# Substitutions in an antibody Fv directed at ribonuclease VapC

Target, ribonuclease VapC from an Anaerolineae bacterium: MTVLVDTSLLLAYAFARDSNHTAASKAVRASSGDTRIVPAPVLTELFYMVMVRLNYERAIQVFASTRAAFEIAALTESDMVRMQAIMEQYRDARFDYTDTAIMAVSERLNVTKILTFDHRDFSIFRPRHCNFLELLP

Starting Fv, with heavy chain (HC) and light chain (LC) each numbered sequentially: VH: EVQLQQSGAELVRPGASVKLSCTTSGFTTTIPYLHWVKQRPEQGLEWIGRLEIYIGETKYDPKFQGKATITVDTSSNTAYLHLSSLTSEDTAVYYCDGVIFFFLLEYWGPGTSVTVSS VL: DIVMTQSPSSLTVTTGEKVTMTCKSSQSLLDSDFGGNSLTWYQQKPGQSPKLLIYWATSRDSGVPDRFTGSGSGTDFTLSISGVQAEDLAVYYCQNLYRGIMTFGAGTKLELK

Backbone model:
Amino acid sequence: MTVLVDTSLLLAYAFARDSNHTAASKAVRASSGDTRIVPAPVLTELFYMVMVRLNYERAIQVFASTRAAFEIAALTESDMVRMQAIMEQYRDARFDYTDTAIMAVSERLNVTKILTFDHRDFSIFRPRHCNFLELLP
Amino acid sequence: EVQLQQSGAELVRPGASVKLSCTTSGFTTTIPYLHWVKQRPEQGLEWIGRLEIYIGETKYDPKFQGKATITVDTSSNTAYLHLSSLTSEDTAVYYCDGVIFFFLLEYWGPGTSVTVSS
Amino acid sequence: DIVMTQSPSSLTVTTGEKVTMTCKSSQSLLDSDFGGNSLTWYQQKPGQSPKLLIYWATSRDSGVPDRFTGSGSGTDFTLSISGVQAEDLAVYYCQNLYRGIMTFGAGTKLELK
Repeated sequence: MTVLVDTSLLLAYAFARDSNHTAASKAVRASSGDTRIVPAPVLTELFYMVMVRLNYERAIQVFASTRAAFEIAALTESDMVRMQAIMEQYRDARFDYTDTAIMAVSERLNVTKILTFDHRDFSIFRPRHCNFLELLP
Repeated sequence: EVQLQQSGAELVRPGASVKLSCTTSGFTTTIPYLHWVKQRPEQGLEWIGRLEIYIGETKYDPKFQGKATITVDTSSNTAYLHLSSLTSEDTAVYYCDGVIFFFLLEYWGPGTSVTVSS
Repeated sequence: DIVMTQSPSSLTVTTGEKVTMTCKSSQSLLDSDFGGNSLTWYQQKPGQSPKLLIYWATSRDSGVPDRFTGSGSGTDFTLSISGVQAEDLAVYYCQNLYRGIMTFGAGTKLELK
């Protein structure tokens, strides 16, 4: 089984005081037998958010840990073309860069399952490869 | 699936040296930290040292400096524990423990039994 | 250097009893940045590798029964087992990982009558 992992999931996992920490931990541990993919923009956003909340040294630590625990997927040109199309089609939803990267990569890799706490944005999106993305937890 | 594999049991004489191995499999990336832990028969867990695999940096408990040396072969994803000048006090099970996301995600090897007897 | 002190060294109980064991650290284990206490509880059954039970002092690992409860903060930590079962026969270790150094408590051996 292959899953994509969003920034909100990883932040909740790293920060013990996050209200979603327990749910994030269960999701990461339960998916240990799965291929767990982090699109590169998610890693960028994660690094930045840890640096802003804490400091550079802790951002390095989270970056290294994420690279060790998850597969990192680079964006292709076709991903970026698709991301722009999604941004234009869903202009009113104002999906950010990272959300559209996850959406495009899910279509390219034929992945239907996303680990995220941002269910509202992903539930708006109608993917091309399946009826809807399965959002966990 | 991520797994740590350890080399087989060793029966050695006092004064000899031994080299134990720990190989990671099922990972798409290298484990950043690999720890070695000693457990004597009917006794507790003792930390020997760790290796930071990306830069090759090691750190040891002072009790094991001069006794233990941790090395790595990154081409085979294999870490080694070298034990020298073996005595009966070195009779133990030696575990490798891979630490990934801080201490939130880790994997233990099955252990390698070392018996030092005359 | 951090010192981890576990007590008691052993416990003998009957099936169904509640068991409590403690772990004290020589300094606070609270990571103020991430908000968790860097204390791990392991279960080691005879002839087996240590198994992770509790991380961040209070969070159960996947598949760990609800009867296992980790509590405490700072320097004082407790592992409780409500309704001990025969399969809980093991040695329980607390552990801290600080700046790349692991420190283990001496362990609490759980024996059943």

All structures and binding outcomes here are computed predictions, not measurements.

## LC F34L

LC F34 lies in CDR-L1, and its contacts are unknown because the starting design has no reliable placement on the target. The variant bearing F34L is predicted to engage the target more tightly and becomes the working design.

The leucine packs against target F15 and forms a main-chain hydrogen bond with target A16. A smaller, still hydrophobic side chain may let the two backbones approach.

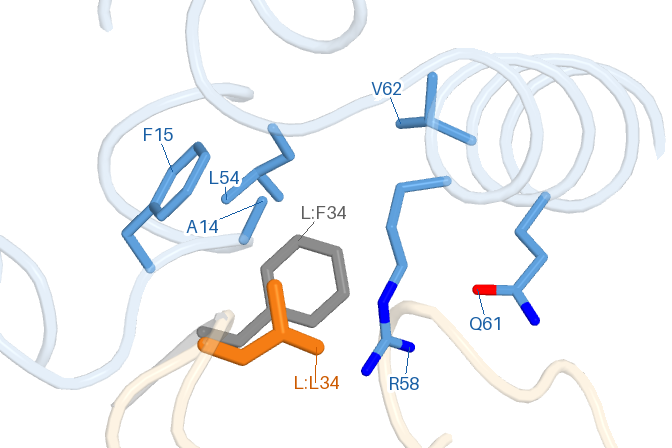
LC F34L near target F15, L54 and R58, with the old side chain gray, the new one orange and target residues blue. Throughout, dashed lines are the polar contacts of just the one model drawn; the text counts only contacts that most of the models share.

## HC E52Y, F101Y and L105E

HC E52, in CDR-H2, makes no persistent contact. In CDR-H3, F101 rests on target Q61 and L105 on target R29. The triple variant outperforms the working design in the prediction, and all three substitutions are kept.

HC Y52 still has no steady partner, and Y101 stays on Q61. HC E105 forms a salt bridge with target R36, and both packs against and hydrogen-bonds to target Y13. HC P32 and Y54 also gain target A64. The new charge pair is a plausible cause, but no substitution is tested separately.

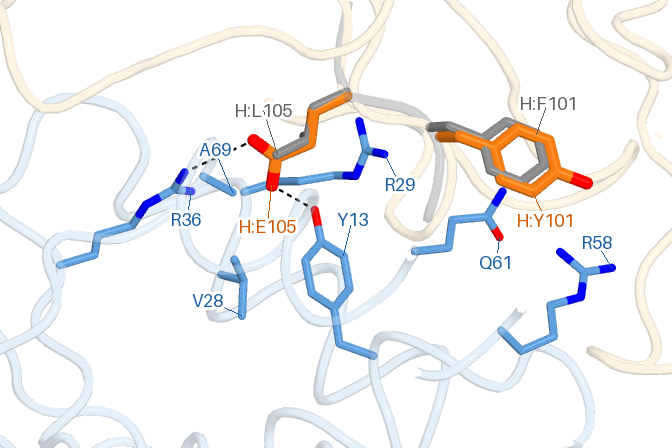
HC L105E and F101Y with target Y13, R29, R36 and Q61.

## HC I31Y and F102M, LC D61Y

HC I31, in CDR-H1, grazes target A68. HC F102, in CDR-H3, packs against target A14, V50, R58, Q61 and V62, and LC D61, in CDR-L2, forms a salt bridge with target R29. According to the prediction, these substitutions make the binder worse at holding the target, and they are dropped.

HC Y31 finds no stable contact, while M102 packs against target F15, Q61 and V62. LC Y61 merely rests on R29, which also loses its hydrogen bonds to the CDR-H3 backbone. Disruption around this arginine may explain the decline.

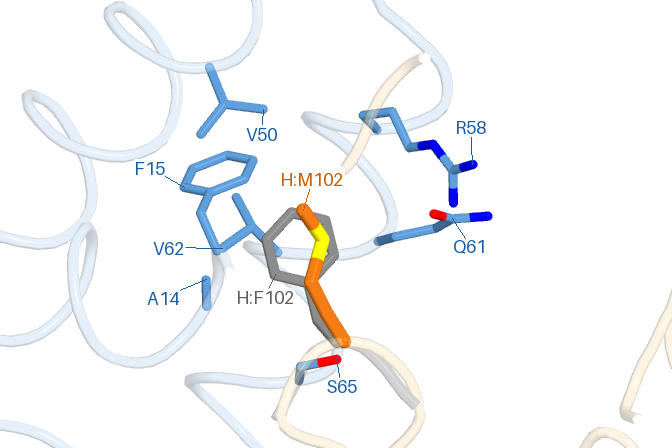
HC F102M among target A14, F15, V50, R58, Q61 and V62.

## LC D61Y

Here the aspartate paired with target R29 is replaced on its own. The substitution hurts predicted binding severely and is discarded.

The tyrosine packs against R29, but the salt bridge is gone, as is the hydrogen bond from LC Y55 to that arginine. A neutral ring appears to be a poor exchange for a complementary charge.

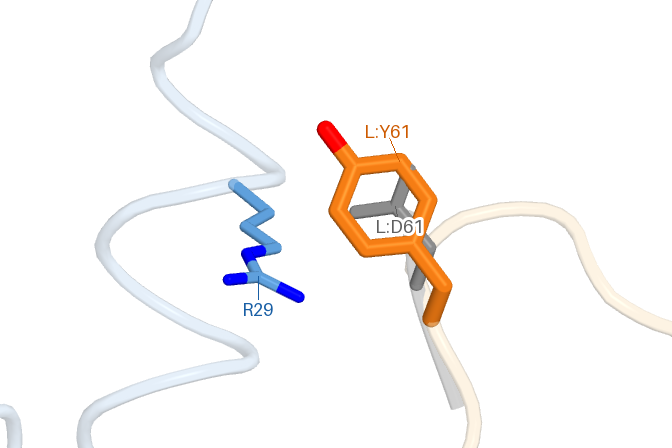
LC D61Y beside target R29.

## HC T28N

HC T28, in CDR-H1, has no lasting contact with the target. The computed effect of T28N on binding is about neutral, so the working design is unchanged.

The asparagine packs against target A68 while HC T29 leaves it, an exchange that probably gains little.

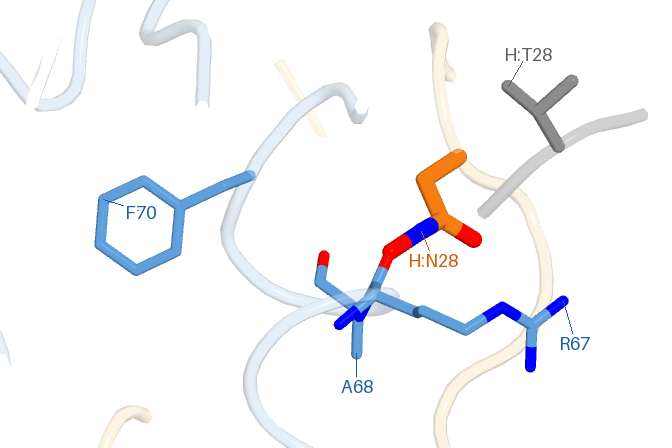
HC T28N near target R67, A68 and F70.

## HC F103I

HC F103, in CDR-H3, packs among target Y13, A14, S65, T66 and F70. With F103I, the binder is expected to bind much less tightly, and phenylalanine stays.

Isoleucine retains Y13 and F70 and reaches target A69, but gives up A14, S65 and T66. Neighboring HC F102 also loses target V50, R58 and Q61. The broad ring probably fills this site and positions the loop in a way a shorter, branched side chain cannot.

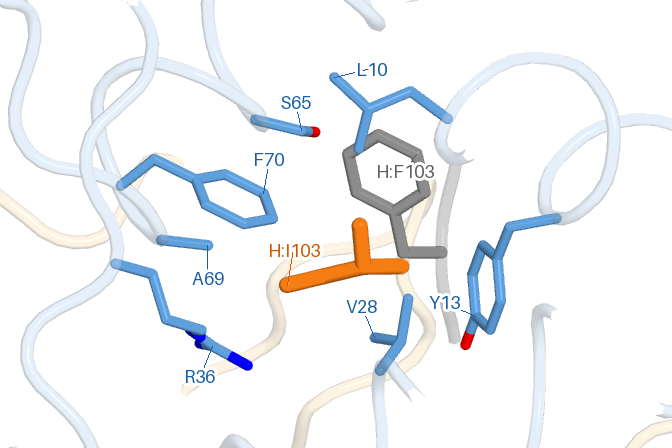
HC F103I among target L10, Y13, V28, S65, A69 and F70.

## HC T28N and F102M

HC T28 has no steady partner, whereas F102 spans target A14, V50, R58, Q61 and V62. The variant bearing both substitutions is predicted to grip the target more tightly and becomes the working design.

HC M102 packs against target Q61, V62 and S65, preserving the backbone hydrogen bond to S65. HC N28 touches target A68 and hydrogen-bonds to the backbone of target R67, while HC F27 gains target F70 and E71. Since T28N alone is neutral, the flexible methionine seems to matter, perhaps by letting the heavy chain settle, although it may need the asparagine.

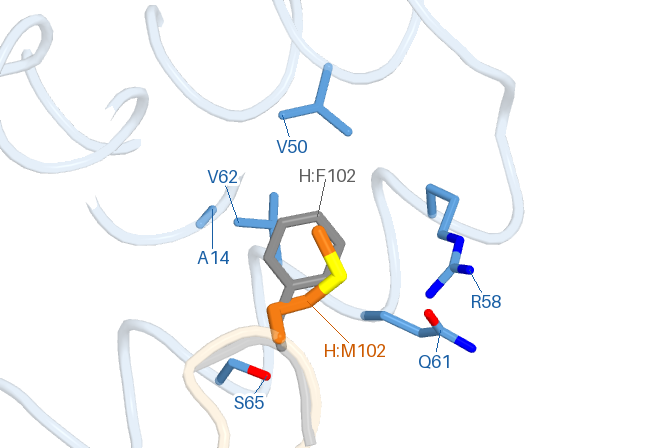
HC F102M near target R58, Q61, V62 and S65.

## LC G35E

LC G35, in CDR-L1, only brushes target A16 and R17. Set against the working design, G35E falls far short in predicted binding and is not kept.

The glutamate packs against R17 and makes a backbone hydrogen bond to it, without a salt bridge. Meanwhile HC F27, N28 and P32 lose contacts with target F70, R67 and A64, respectively. A side chain here may reshape the loop and shift the whole Fv.

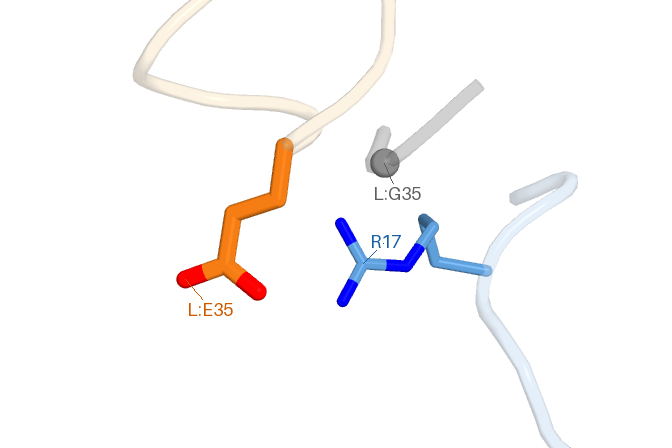
LC G35E beside target R17.

## HC I31Y and P32V, LC S59I

HC I31 has no steady contact, HC P32 rests on target A64 and A68, and LC S59, in CDR-L2, grazes target H21. The prediction makes this variant much worse at holding the target, and it is set aside.

HC Y31 packs against target A64, R67 and A68 and hydrogen-bonds to R67, and LC I59 packs against H21. However, HC V32 scarcely reaches A68, and HC F27 and N28 lose contacts. The new packing may come at the expense of the shape of CDR-H1.

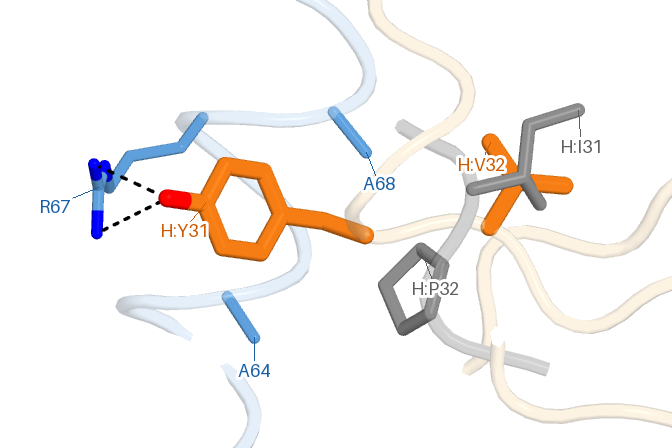
HC I31Y and P32V near target A64, R67 and A68.

## LC D61Y with HC N28 and M102 present

LC D61 still pairs with target R29 in the current working design. Replacing it with tyrosine sharply impairs modelled binding, so aspartate remains.

The ring again lies against R29. The backbone hydrogen bond from HC L104 to R29 disappears, as does the salt bridge from HC E105 to target R36, suggesting that D61 supports a wider polar network.

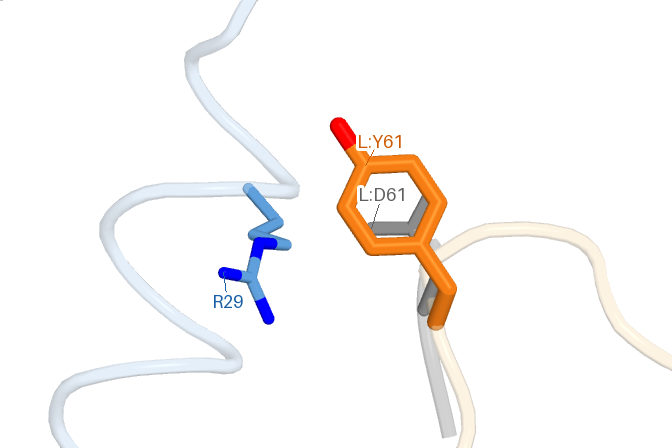
LC D61Y next to target R29.

## LC S38Y, T58D and S59I

LC S38, in CDR-L1, and T58, in CDR-L2, lack steady contacts, and S59 lightly touches target H21. The predicted effect of these substitutions is strongly detrimental, and none is retained.

LC Y38 only skims target R58, D58 finds no partner, and I59 remains marginal at H21. HC F27 and N28 lose contacts, but the local changes do not explain why.

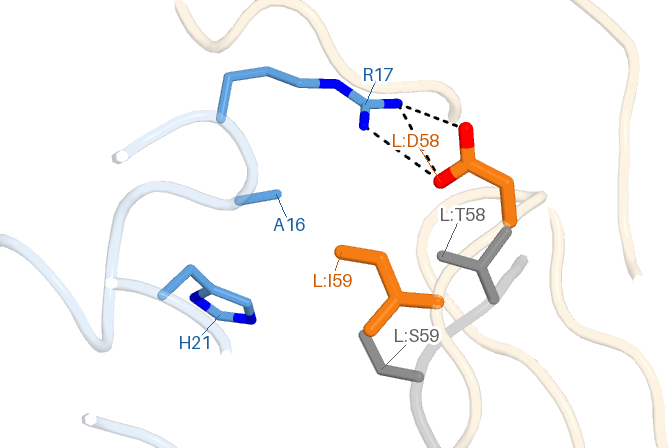
LC S59I and T58D near target A16, R17 and H21.

## HC I31Y and LC S59I

HC I31 makes no persistent contact, and LC S59 just reaches target H21. With both replaced, the binder is expected to bind less tightly, and the working design stands.

Neither new side chain adds a firm contact, and HC N28 and Y54 lose their hydrogen bonds to target R67. The decline is milder than when HC P32V accompanies this pair, which suggests that the proline is useful.

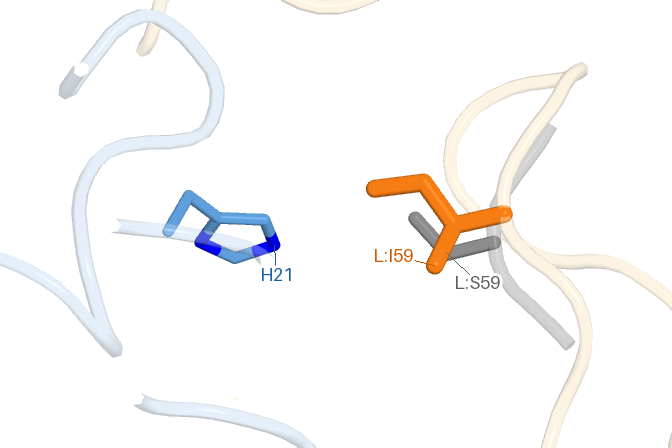
LC S59I beside target H21.

## LC T58D and D61Y

LC T58 has no steady partner, while D61 forms the salt bridge to target R29. The double variant is predicted to engage the target far less tightly and is dropped.

LC D58 makes no lasting contact. LC Y61 now hydrogen-bonds to R29 as well as packing against it, but apparently neither this bond nor a nearby carboxylate replaces the original charge pair.

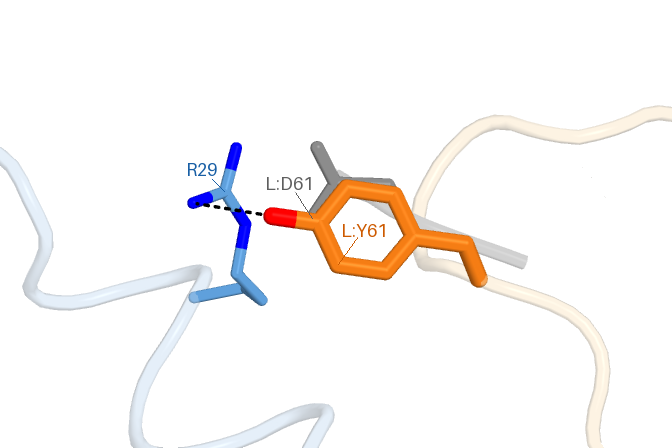
LC D61Y with target R29.

## LC G35K

LC G35 makes only glancing contact with target A16 and R17. The lysine variant underperforms the working design by a wide computed margin, so glycine stays.

Lysine hardly touches R17, and the heavy chain loses its hydrogen bonds to target R67. Because both charges fare badly here, the loop probably depends on glycine's small size or backbone freedom.

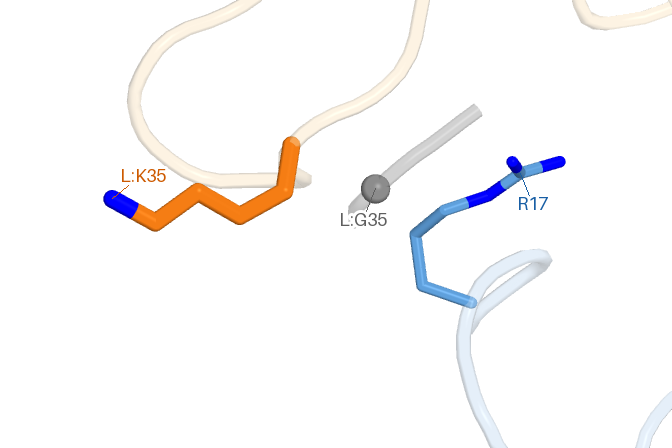
LC G35K beside target R17.

## LC G36P

The adjacent LC G36 lightly touches target A16. According to the prediction, G36P leaves the binder much worse at holding the target, and it is discarded.

No reliable pose emerges, so new contacts cannot be assigned. Proline's restricted backbone may be incompatible with this stretch of CDR-L1.

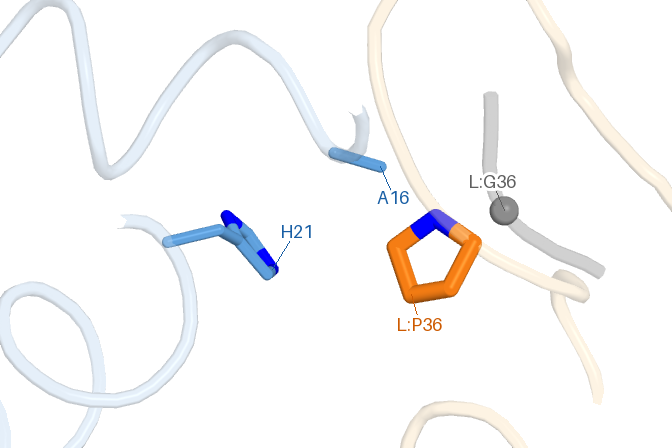
LC G36P near target A16 and H21.

## LC G35E and S59I

LC G35 brushes target A16 and R17, and S59 brushes target H21. Replacing both greatly weakens predicted binding, and neither substitution is carried forward.

LC E35 again contacts R17, and I59 packs against A16 and H21. Yet HC P32 loses target A64, HC Y54 its bond to target R67, and HC F103 its backbone bond to target R29. The extra packing apparently cannot offset removal of the glycine.

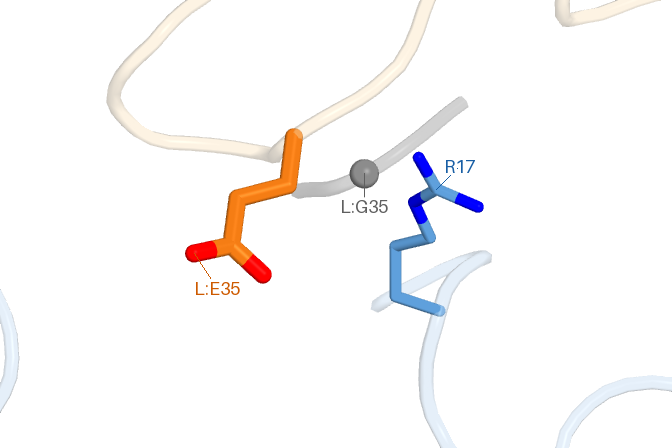
LC G35E next to target R17.

## HC P32V and E57D, LC G35E

HC P32 rests on target A64 and A68, HC E57 in CDR-H2 has no steady contact, and LC G35 grazes target A16 and R17. The modelled effect of this set is highly unfavorable, and it is not adopted.

The variant has no dependable pose. G35E is damaging alone and may suffice to explain this, but the contributions cannot be separated.

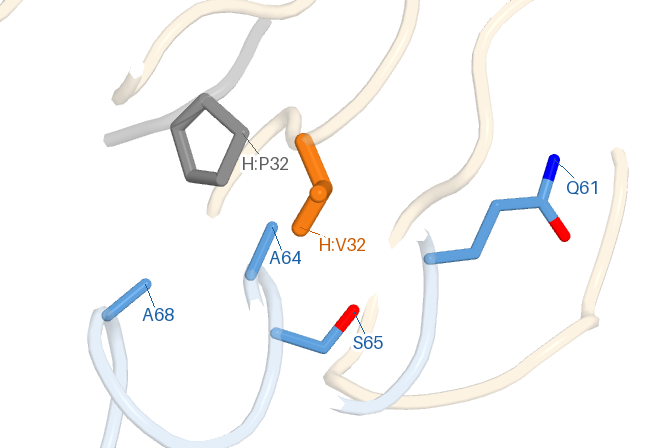
HC P32V near target Q61, A64, S65 and A68.

## The resulting design

The best design carries HC T28N, E52Y, F101Y, F102M and L105E with LC F34L. It has a confidently modelled interface and is predicted to bind far better than the starting Fv.

Final sequence: VH: EVQLQQSGAELVRPGASVKLSCTTSGFNTTIPYLHWVKQRPEQGLEWIGRLYIYIGETKYDPKFQGKATITVDTSSNTAYLHLSSLTSEDTAVYYCDGVIYMFLEEYWGPGTSVTVSS VL: DIVMTQSPSSLTVTTGEKVTMTCKSSQSLLDSDLGGNSLTWYQQKPGQSPKLLIYWATSRDSGVPDRFTGSGSGTDFTLSISGVQAEDLAVYYCQNLYRGIMTFGAGTKLELK

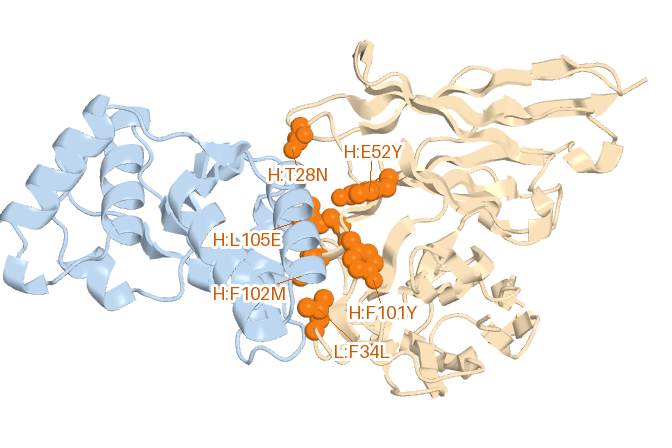
The final complex, with the target pale blue, the binder pale orange and side chains that differ from the start as orange spheres.

## What this target wants from a binder

The predictions favor acidic side chains facing the target's arginines. LC D61 pairs with target R29, HC E105 with target R36, and LC D31 and D33 with target R58. Only D61 is probed alone, and tyrosine does not replace it.

They also favor nonpolar packing from CDR-H3, with an aromatic ring at HC 103 against target Y13, A14 and F70, and methionine at HC 102 along the helix bearing target Q61, V62 and S65. HC F27, N28, P32 and Y54 extend the interface across target A64 to E71, with N28 and Y54 hydrogen-bonding to R67. On the light chain, leucine at 34 is preferred to phenylalanine beside target F15 and A16.

The predictions argue against replacing LC G35 or G36, shrinking HC F103 to isoleucine, or removing the charge at LC 61. Combinations that add bulk at HC 31 or LC 59 also fare poorly. New peripheral contacts appear to be worth little when established ones are lost elsewhere.